Client: The target is a nuclear transport factor 2 family protein from Companilactobacillus.

Target sequence: MNLQEMSDKMEIQEIMNRLSTCADDGDVEGQTMDFTDDAVFRVVHETTVNAEVKGKDNIYQMFNDPGLDFKFVYHLNGQCVINLHGDTADGVTYNQVTWQAKIDGKQTTMTECAKYNCKYVRTEQGWKIQELESNFVFSSPIK

Starting minibinder sequence: SKKVQALKDMLARLEAMAAKEDATIEELKAMLRSYSAFNSEFFRTTSNASEEMKALVLQQSEVAQELRTALYNKEKAEKAQ

Predicted structure:
Amino acid sequence: MNLQEMSDKMEIQEIMNRLSTCADDGDVEGQTMDFTDDAVFRVVHETTVNAEVKGKDNIYQMFNDPGLDFKFVYHLNGQCVINLHGDTADGVTYNQVTWQAKIDGKQTTMTECAKYNCKYVRTEQGWKIQELESNFVFSSPIK
Amino acid sequence: SKKVQALKDMLARLEAMAAKEDATIEELKAMLRSYSAFNSEFFRTTSNASEEMKALVLQQSEVAQELRTALYNKEKAEKAQ
């Protein structure tokens, strides 16, 4: 692995870390800055496509108003496997998110484990997310 | 089935809100909160969703995106005043 490939992997890792950190901070601009203009975001539970959103502006709108009034959101990123193919890449990023929101007058705390299946492209502004599919492996309330 | 009917009922609520030309910011937010709670509970309690269920879930998400767009546009217009 050469220095360019090491730099590429580090940059993509930072994109995925920034995605999670900005999500926790409610920074929707930061969440979306690393998507391409025509990016696709998809949420999957088992074999069911829960949502599919096309285009950075639509992804921004989804992240900007997710429909829940979160007390907190806390992402922990784990394994980040990146396969480079010149000016494109694919990979898997694991994370666990814990969040708390009041739903129907009841405080609800959830933990969810996801594998992000991602596609990346090198652009004039650096690496960007072309596709992010969040596959939820496990979702459960905690008390 | 009860789950298919619950999906159809939520879809009908989303569609009614999307068709409401005078929907307020608060009404749109409340509908999106209700949808998010329903969606979370559905996936927590459902395994091996039928093809009909999968189609209804996807339709719900498409209409919810229409509501988010409407909400964004209304909030943007209010800030411009």

Consultant: All structures and outcomes here come from computational assessment of the interface, not from experiment.

Client: What does S40D/Y72F do to the binder?

Consultant: S40, in helix 2, grazes target W99 and M110, while Y72, in helix 3, rests against target Q61. Predicted affinity falls sharply, and no reliable binding pose emerges, so the two swaps cannot be judged separately.

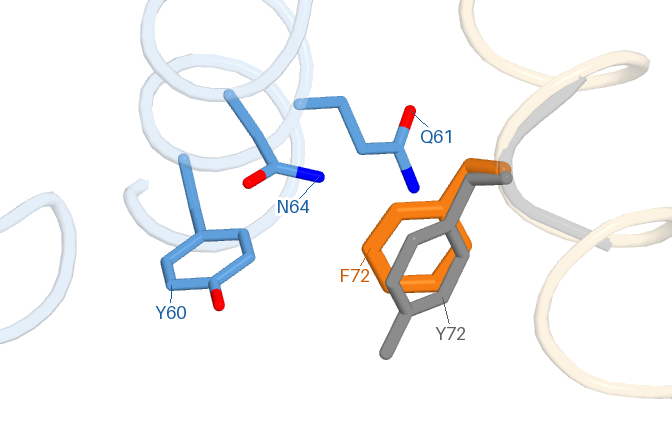
Y72F overlaid on the earlier pose near target Y60, Q61 and N64, with the old side chain gray, the new one orange and target residues blue. Each close-up shows one of several predicted models, with close polar atoms joined by dashes; a bond that most other predictions lack is treated as absent in the text.

Client: And Y72P?

Consultant: This replaces the ring lying against target Q61. The candidate ranks worse than the starting design, and its placement is uncertain. Proline probably disturbs helix 3, besides removing the aromatic surface.

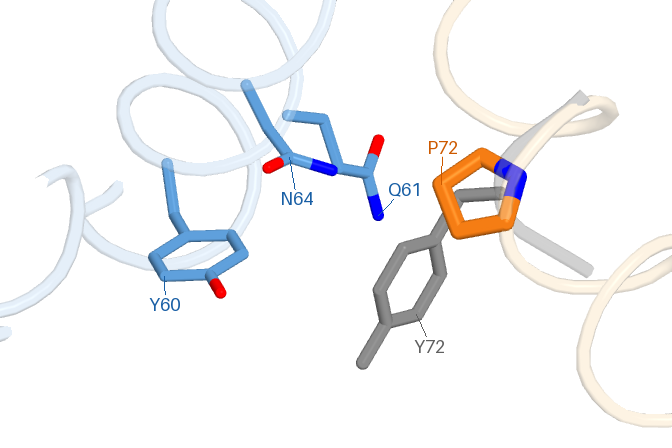
Y72P overlaid on the earlier pose, near target Y60, Q61 and N64.

Client: What about L32Y/L58V?

Consultant: L32, in helix 2, brushes target D65 and G67, and L58, in helix 3, brushes target V49. Predicted binding is greatly reduced, with no dependable pose. Tyrosine may crowd the target's loop, or valine, a poorer helix former, may unsettle the binder.

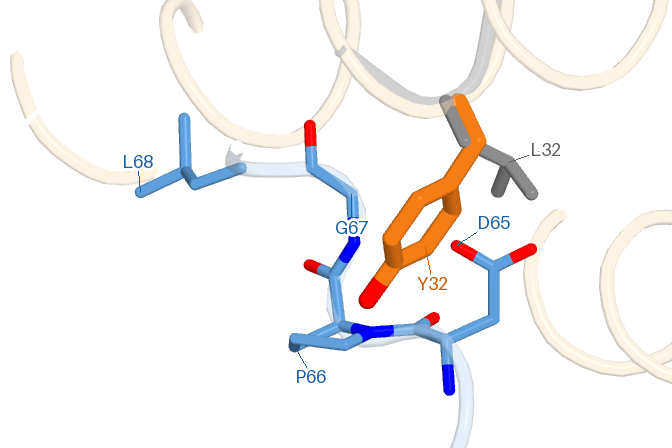
L32Y overlaid on the earlier pose, beside target D65, P66, G67 and L68.

Client: How does E78A fare?

Consultant: E78, near the end of helix 3, has no lasting contact with the target. The candidate scores far above the starting design and becomes the current lead. Alanine makes no steady contact either, but binder K29 and L32 now meet target P66, and binder R44 meets target M110. Binder S36 and R68 lose hydrogen bonds to the target's backbone, and binder L71 leaves target D65. The effect seems indirect: alanine may favor the helix, or removing a negative charge may suit an acidic target.

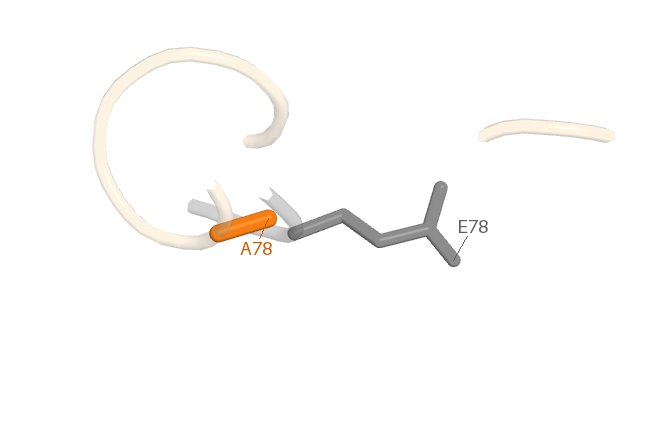
E78A, with no target residue close enough to be drawn.

Client: What happens with L32F/R33Y/N48Y/R68Y?

Consultant: L32 and R33 lie against target P66, and the backbone of loop residue N48 hydrogen-bonds to target E46. R68 contacts target Q61 and M62 and forms a salt bridge with target D65. Predicted affinity falls steeply, and the pose is unresolved. Added bulk and the loss of arginine's positive charge are both plausible causes.

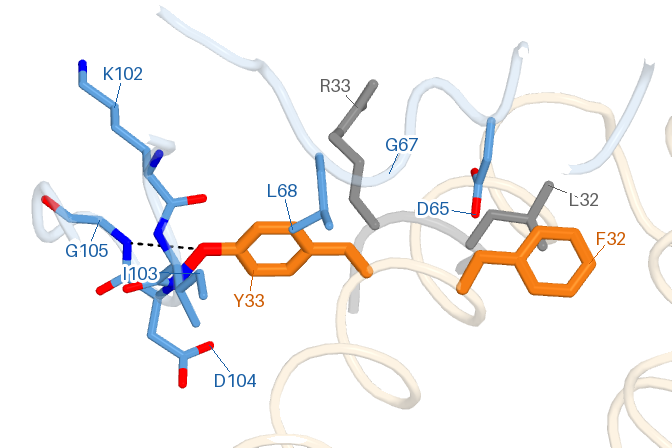
R33Y and L32F near target D65, G67, L68, K102 and I103.

Client: How does S40D/Y72F do with E78A in place?

Consultant: Here S40 lightly touches target W99, and Y72 still leans on target Q61. The candidate ranks far worse than the current lead, again without a trustworthy pose. E78A evidently does not make room for this pair.

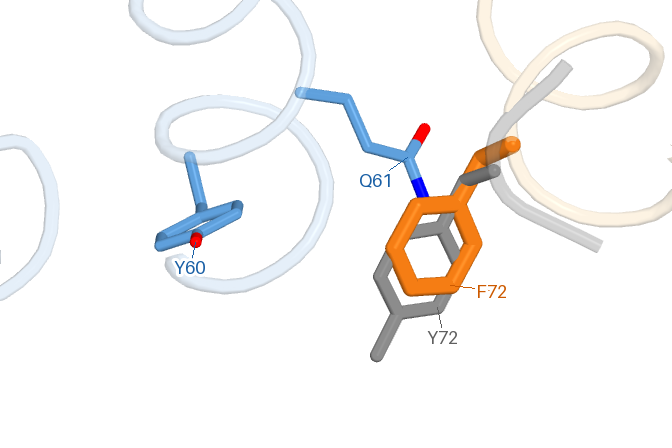
Y72F beside target Y60 and Q61.

Client: And S50T/Y72F?

Consultant: S50, in the loop before helix 3, has no steady partner on the target, and Y72 sits against target Q61. Predicted binding is improved, making this the current lead. T50 also lacks a steady partner, while F72 keeps the contact with Q61. That suggests the ring can do the job without its hydroxyl, though either swap could account for the gain.

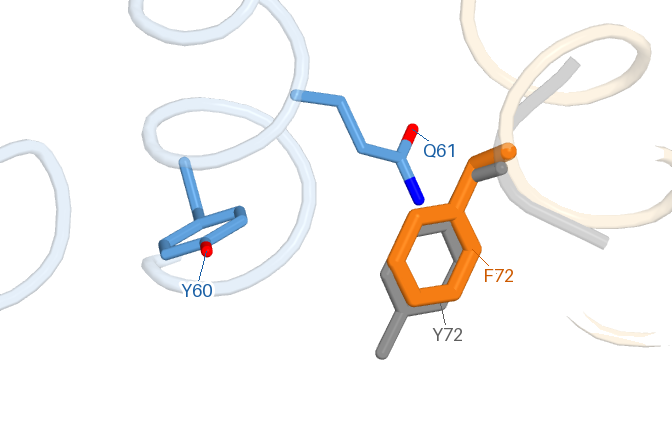
Y72F next to target Y60 and Q61.

Client: What comes of K29M/L32M/R44K/L71A?

Consultant: K29, L32 and L71 gather around target P66, and R44 lies against target M110. This scores far below the current lead, and the model cannot place it reliably. Disturbed packing around the proline is a possible reason, but no swap is isolated.

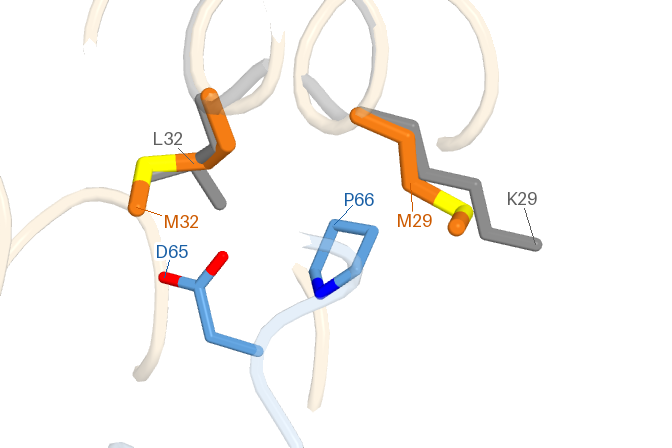
L32M and K29M overlaid on the earlier pose, near target D65 and P66.

Client: What about L32M/R33K/A37T/F43G?

Consultant: All are in helix 2. L32 meets target P66, R33 meets target P66 and G67, A37 skims target L68 and I103, and F43 covers target H45, T48 and N50. Predicted affinity falls a long way, with no settled pose. F43G is a natural suspect, since glycine removes a broad ring and loosens helices, but the others may contribute.

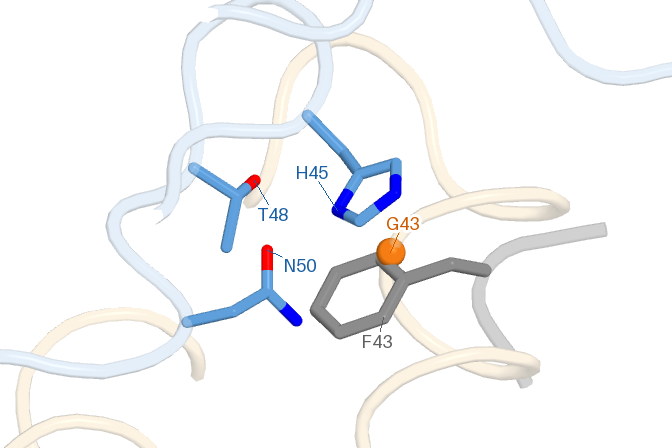
F43G beside target H45, T48 and N50.

Client: What does S40D do alone?

Consultant: S40 only grazes target W99. The candidate ranks far worse. D40 brushes target W99 and I103, while binder K29 and L32 lose target P66. Binder S61 gains a hydrogen bond to the backbone of target E52, and binder Q65 trades its hydrogen bond to target N58 for simple packing. A charge beside nonpolar side chains may be costly in this background.

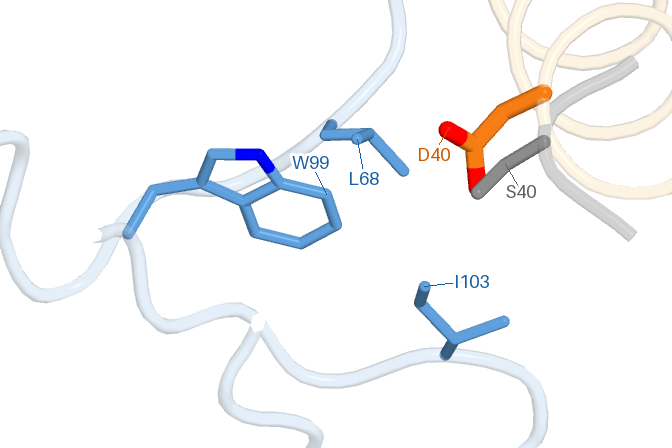
S40D near target L68, W99 and I103.

Client: And V57A/R68E?

Consultant: In helix 3, V57 nestles against target T48 and N50, and R68 runs along target Q61 and M62 and pairs with target D65. Predicted binding is much reduced, and no credible pose remains. Glutamate would probably repel D65, and alanine would fill less space than valine.

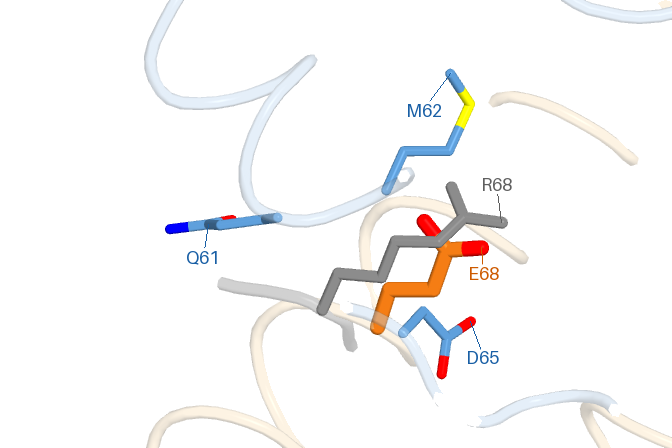
R68E near target Q61, M62 and D65.

Client: How about R33K/N48L/K54P/R68E?

Consultant: R33 touches target P66 and G67, and N48's backbone bonds to target E46. K54 hydrogen-bonds to target T47 and lies along it and T48, while R68 holds the salt bridge to target D65. The candidate scores far below the current lead, its pose undetermined. The charge reversal recurs, and proline may also distort the start of helix 3.

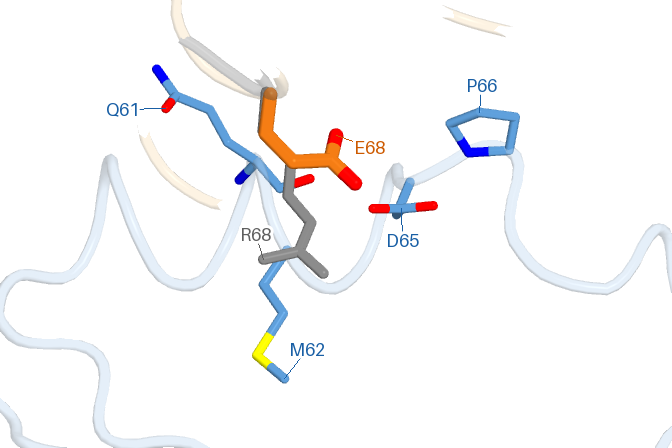
R68E overlaid on the earlier pose, near target Q61, M62, D65 and P66.

Client: What does V57F do?

Consultant: V57 fits against target T48 and N50. Predicted affinity falls markedly. Phenylalanine reaches the same residues, and binder A49 and S61 gain contacts with target T48 and E52, respectively. However, binder F72 loses target Q61, and binder Q65 loses its hydrogen bond to target N58. The larger ring may shift helix 3, at a cost farther along it.

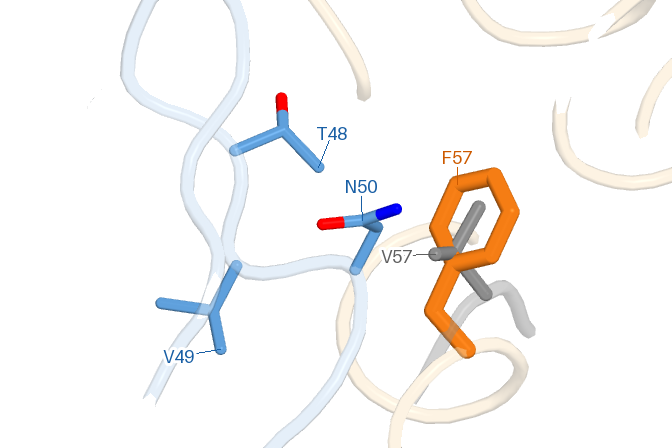
V57F beside target T48, V49 and N50.

Client: What about S40D/M53Q/Q60A/L71M?

Consultant: S40 skims target W99, M53 and Q60 in helix 3 have no steady target contacts, and L71 rests on target P66. Predicted affinity rises, and this becomes the current lead. D40 brushes target W99 and I103, M71 only grazes P66, and Q53 and A60 remain without steady partners.

Elsewhere, binder R33 gains a salt bridge to target D69, binder S61 hydrogen-bonds to the backbone of target N50, and binder L32 moves from target P66 to D65. Binder Q65 loses a hydrogen bond to target Q61. Since S40D alone scores far below the previous lead, the other swaps seem to offset it or change its setting, though the contacts do not show which.

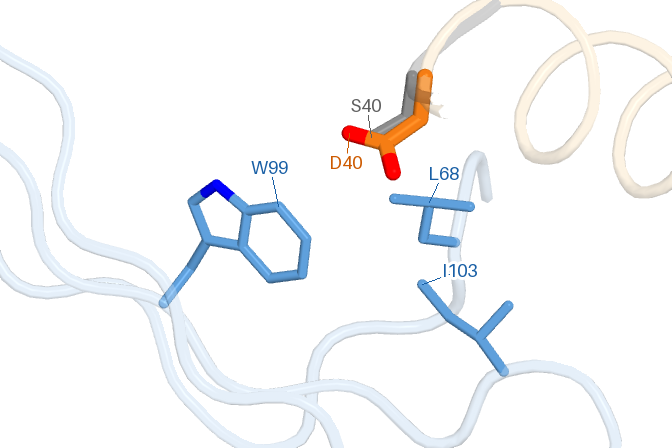
S40D with target L68, W99 and I103.

Client: And R33Q?

Consultant: R33 forms the salt bridge with target D69. Predicted binding is strongly reduced. Neutral glutamine merely brushes target G67. Binder R68 also exchanges its salt bridge with target D65 for a hydrogen bond to that residue's backbone, and binder L32 and Q65 lose target D65 and V53, respectively. New contacts from binder S36 and M71 apparently cannot replace the charge pairing along this acidic loop.

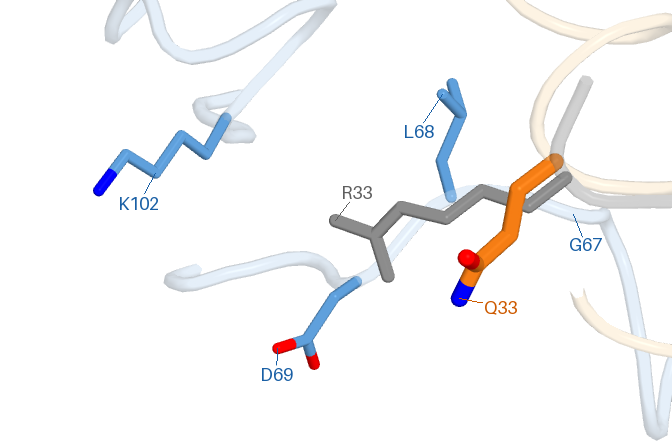
R33Q near target G67, L68, D69 and K102.

Client: How does K54E fare?

Consultant: K54 hydrogen-bonds to target T47 and stretches along it and T48. The candidate ranks far worse, with no reliable placement. Glutamate is shorter, cannot donate lysine's hydrogen bond, and may be repelled by nearby target E46.

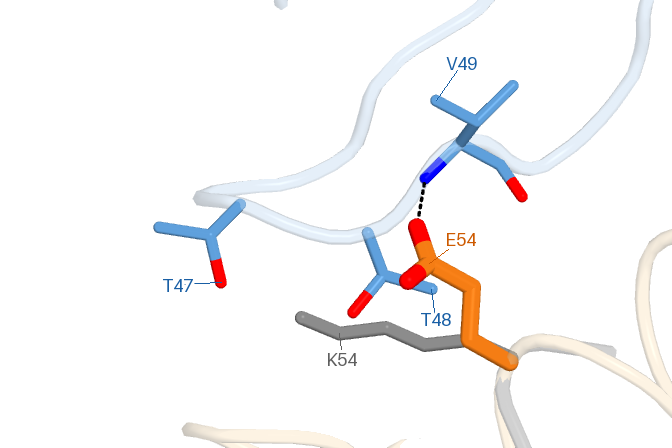
K54E beside target T47, T48 and V49.

Client: What about L32I?

Consultant: L32 sits against target D65. The candidate scores below the current lead. Isoleucine only skims target D65 and G67, and binder R68 loses target Q61, although binder S47 gains a hydrogen bond to target E46. Branching closer to the backbone probably fits this spot less well.

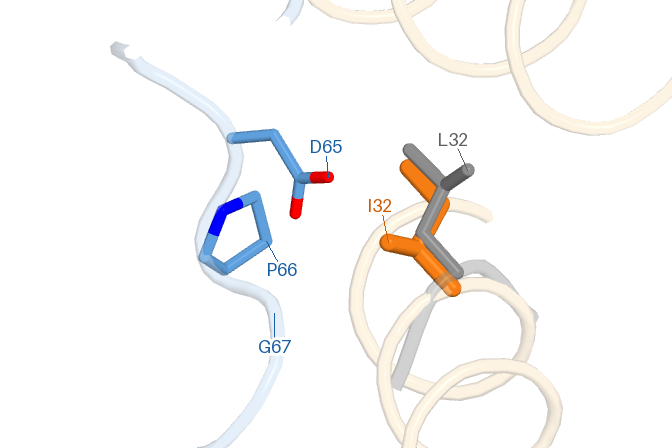
L32I near target D65, P66 and G67.

Client: And F43Y/Q65E?

Consultant: F43 covers target H45, T48 and N50, while Q65 touches target V53 and hydrogen-bonds to the backbone of target N58. Predicted affinity falls heavily, and the pose is uncertain. Glutamate cannot donate a hydrogen bond to a backbone carbonyl, and tyrosine's hydroxyl may be hard to accommodate; either could be responsible.

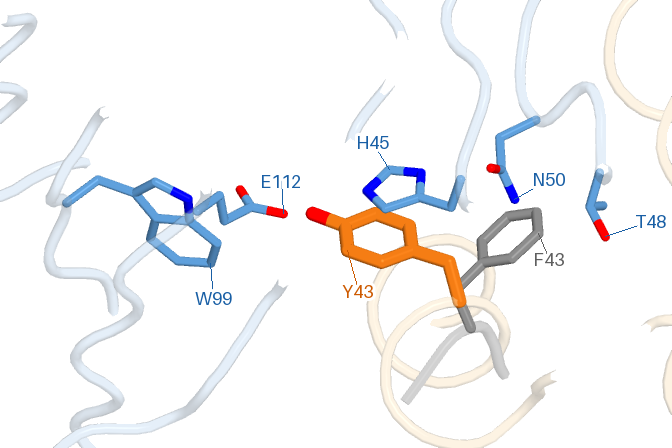
F43Y near target H45, T48, N50, W99 and E112.

Client: Which design comes out best overall?

Consultant: The one carrying S40D/S50T/M53Q/Q60A/L71M/Y72F/E78A. It ranks far better than the start, with a confidently predicted interface.

Its sequence: SKKVQALKDMLARLEAMAAKEDATIEELKAMLRSYSAFNDEFFRTTSNATEEQKALVLQASEVAQELRTAMFNKEKAAKAQ

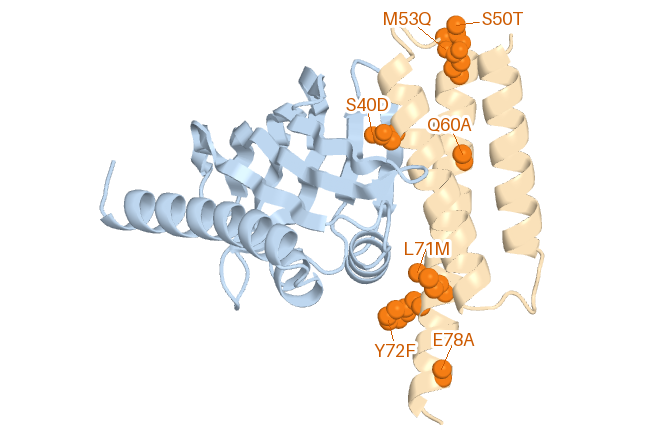
The whole final complex, with the target pale blue, the binder pale orange and side chains that differ from the start as orange spheres.

Client: What does this target want from a binder?

Consultant: The predictions favor positive charge facing its acidic loop, with binder R33 at target D69 and binder R68 at target D65. Binder L32 and S36 lie along that same loop.

Along target H45 to A51, they favor binder F43's ring, a compact V57 and a long, positive K54, supported by hydrogen bonds from binder N39, S61 and the backbone of N48. At the target's helix, the best design places hydrogen-bonding Q65 by target N58, and T69 and aromatic F72 by target Q61, with the ring also reaching target Y60. Binder R44 adds contact with target M110.

The predictions disfavor glutamine at binder position 33, glutamate at 54, phenylalanine at 57, isoleucine at 32 and proline at 72. Replacing F43, Q65 or R68 looks risky too, though that rests on combined swaps. Aspartate at 40 depends on its companions, and positions without steady contacts deserve attention, as the large predicted gain from E78A shows.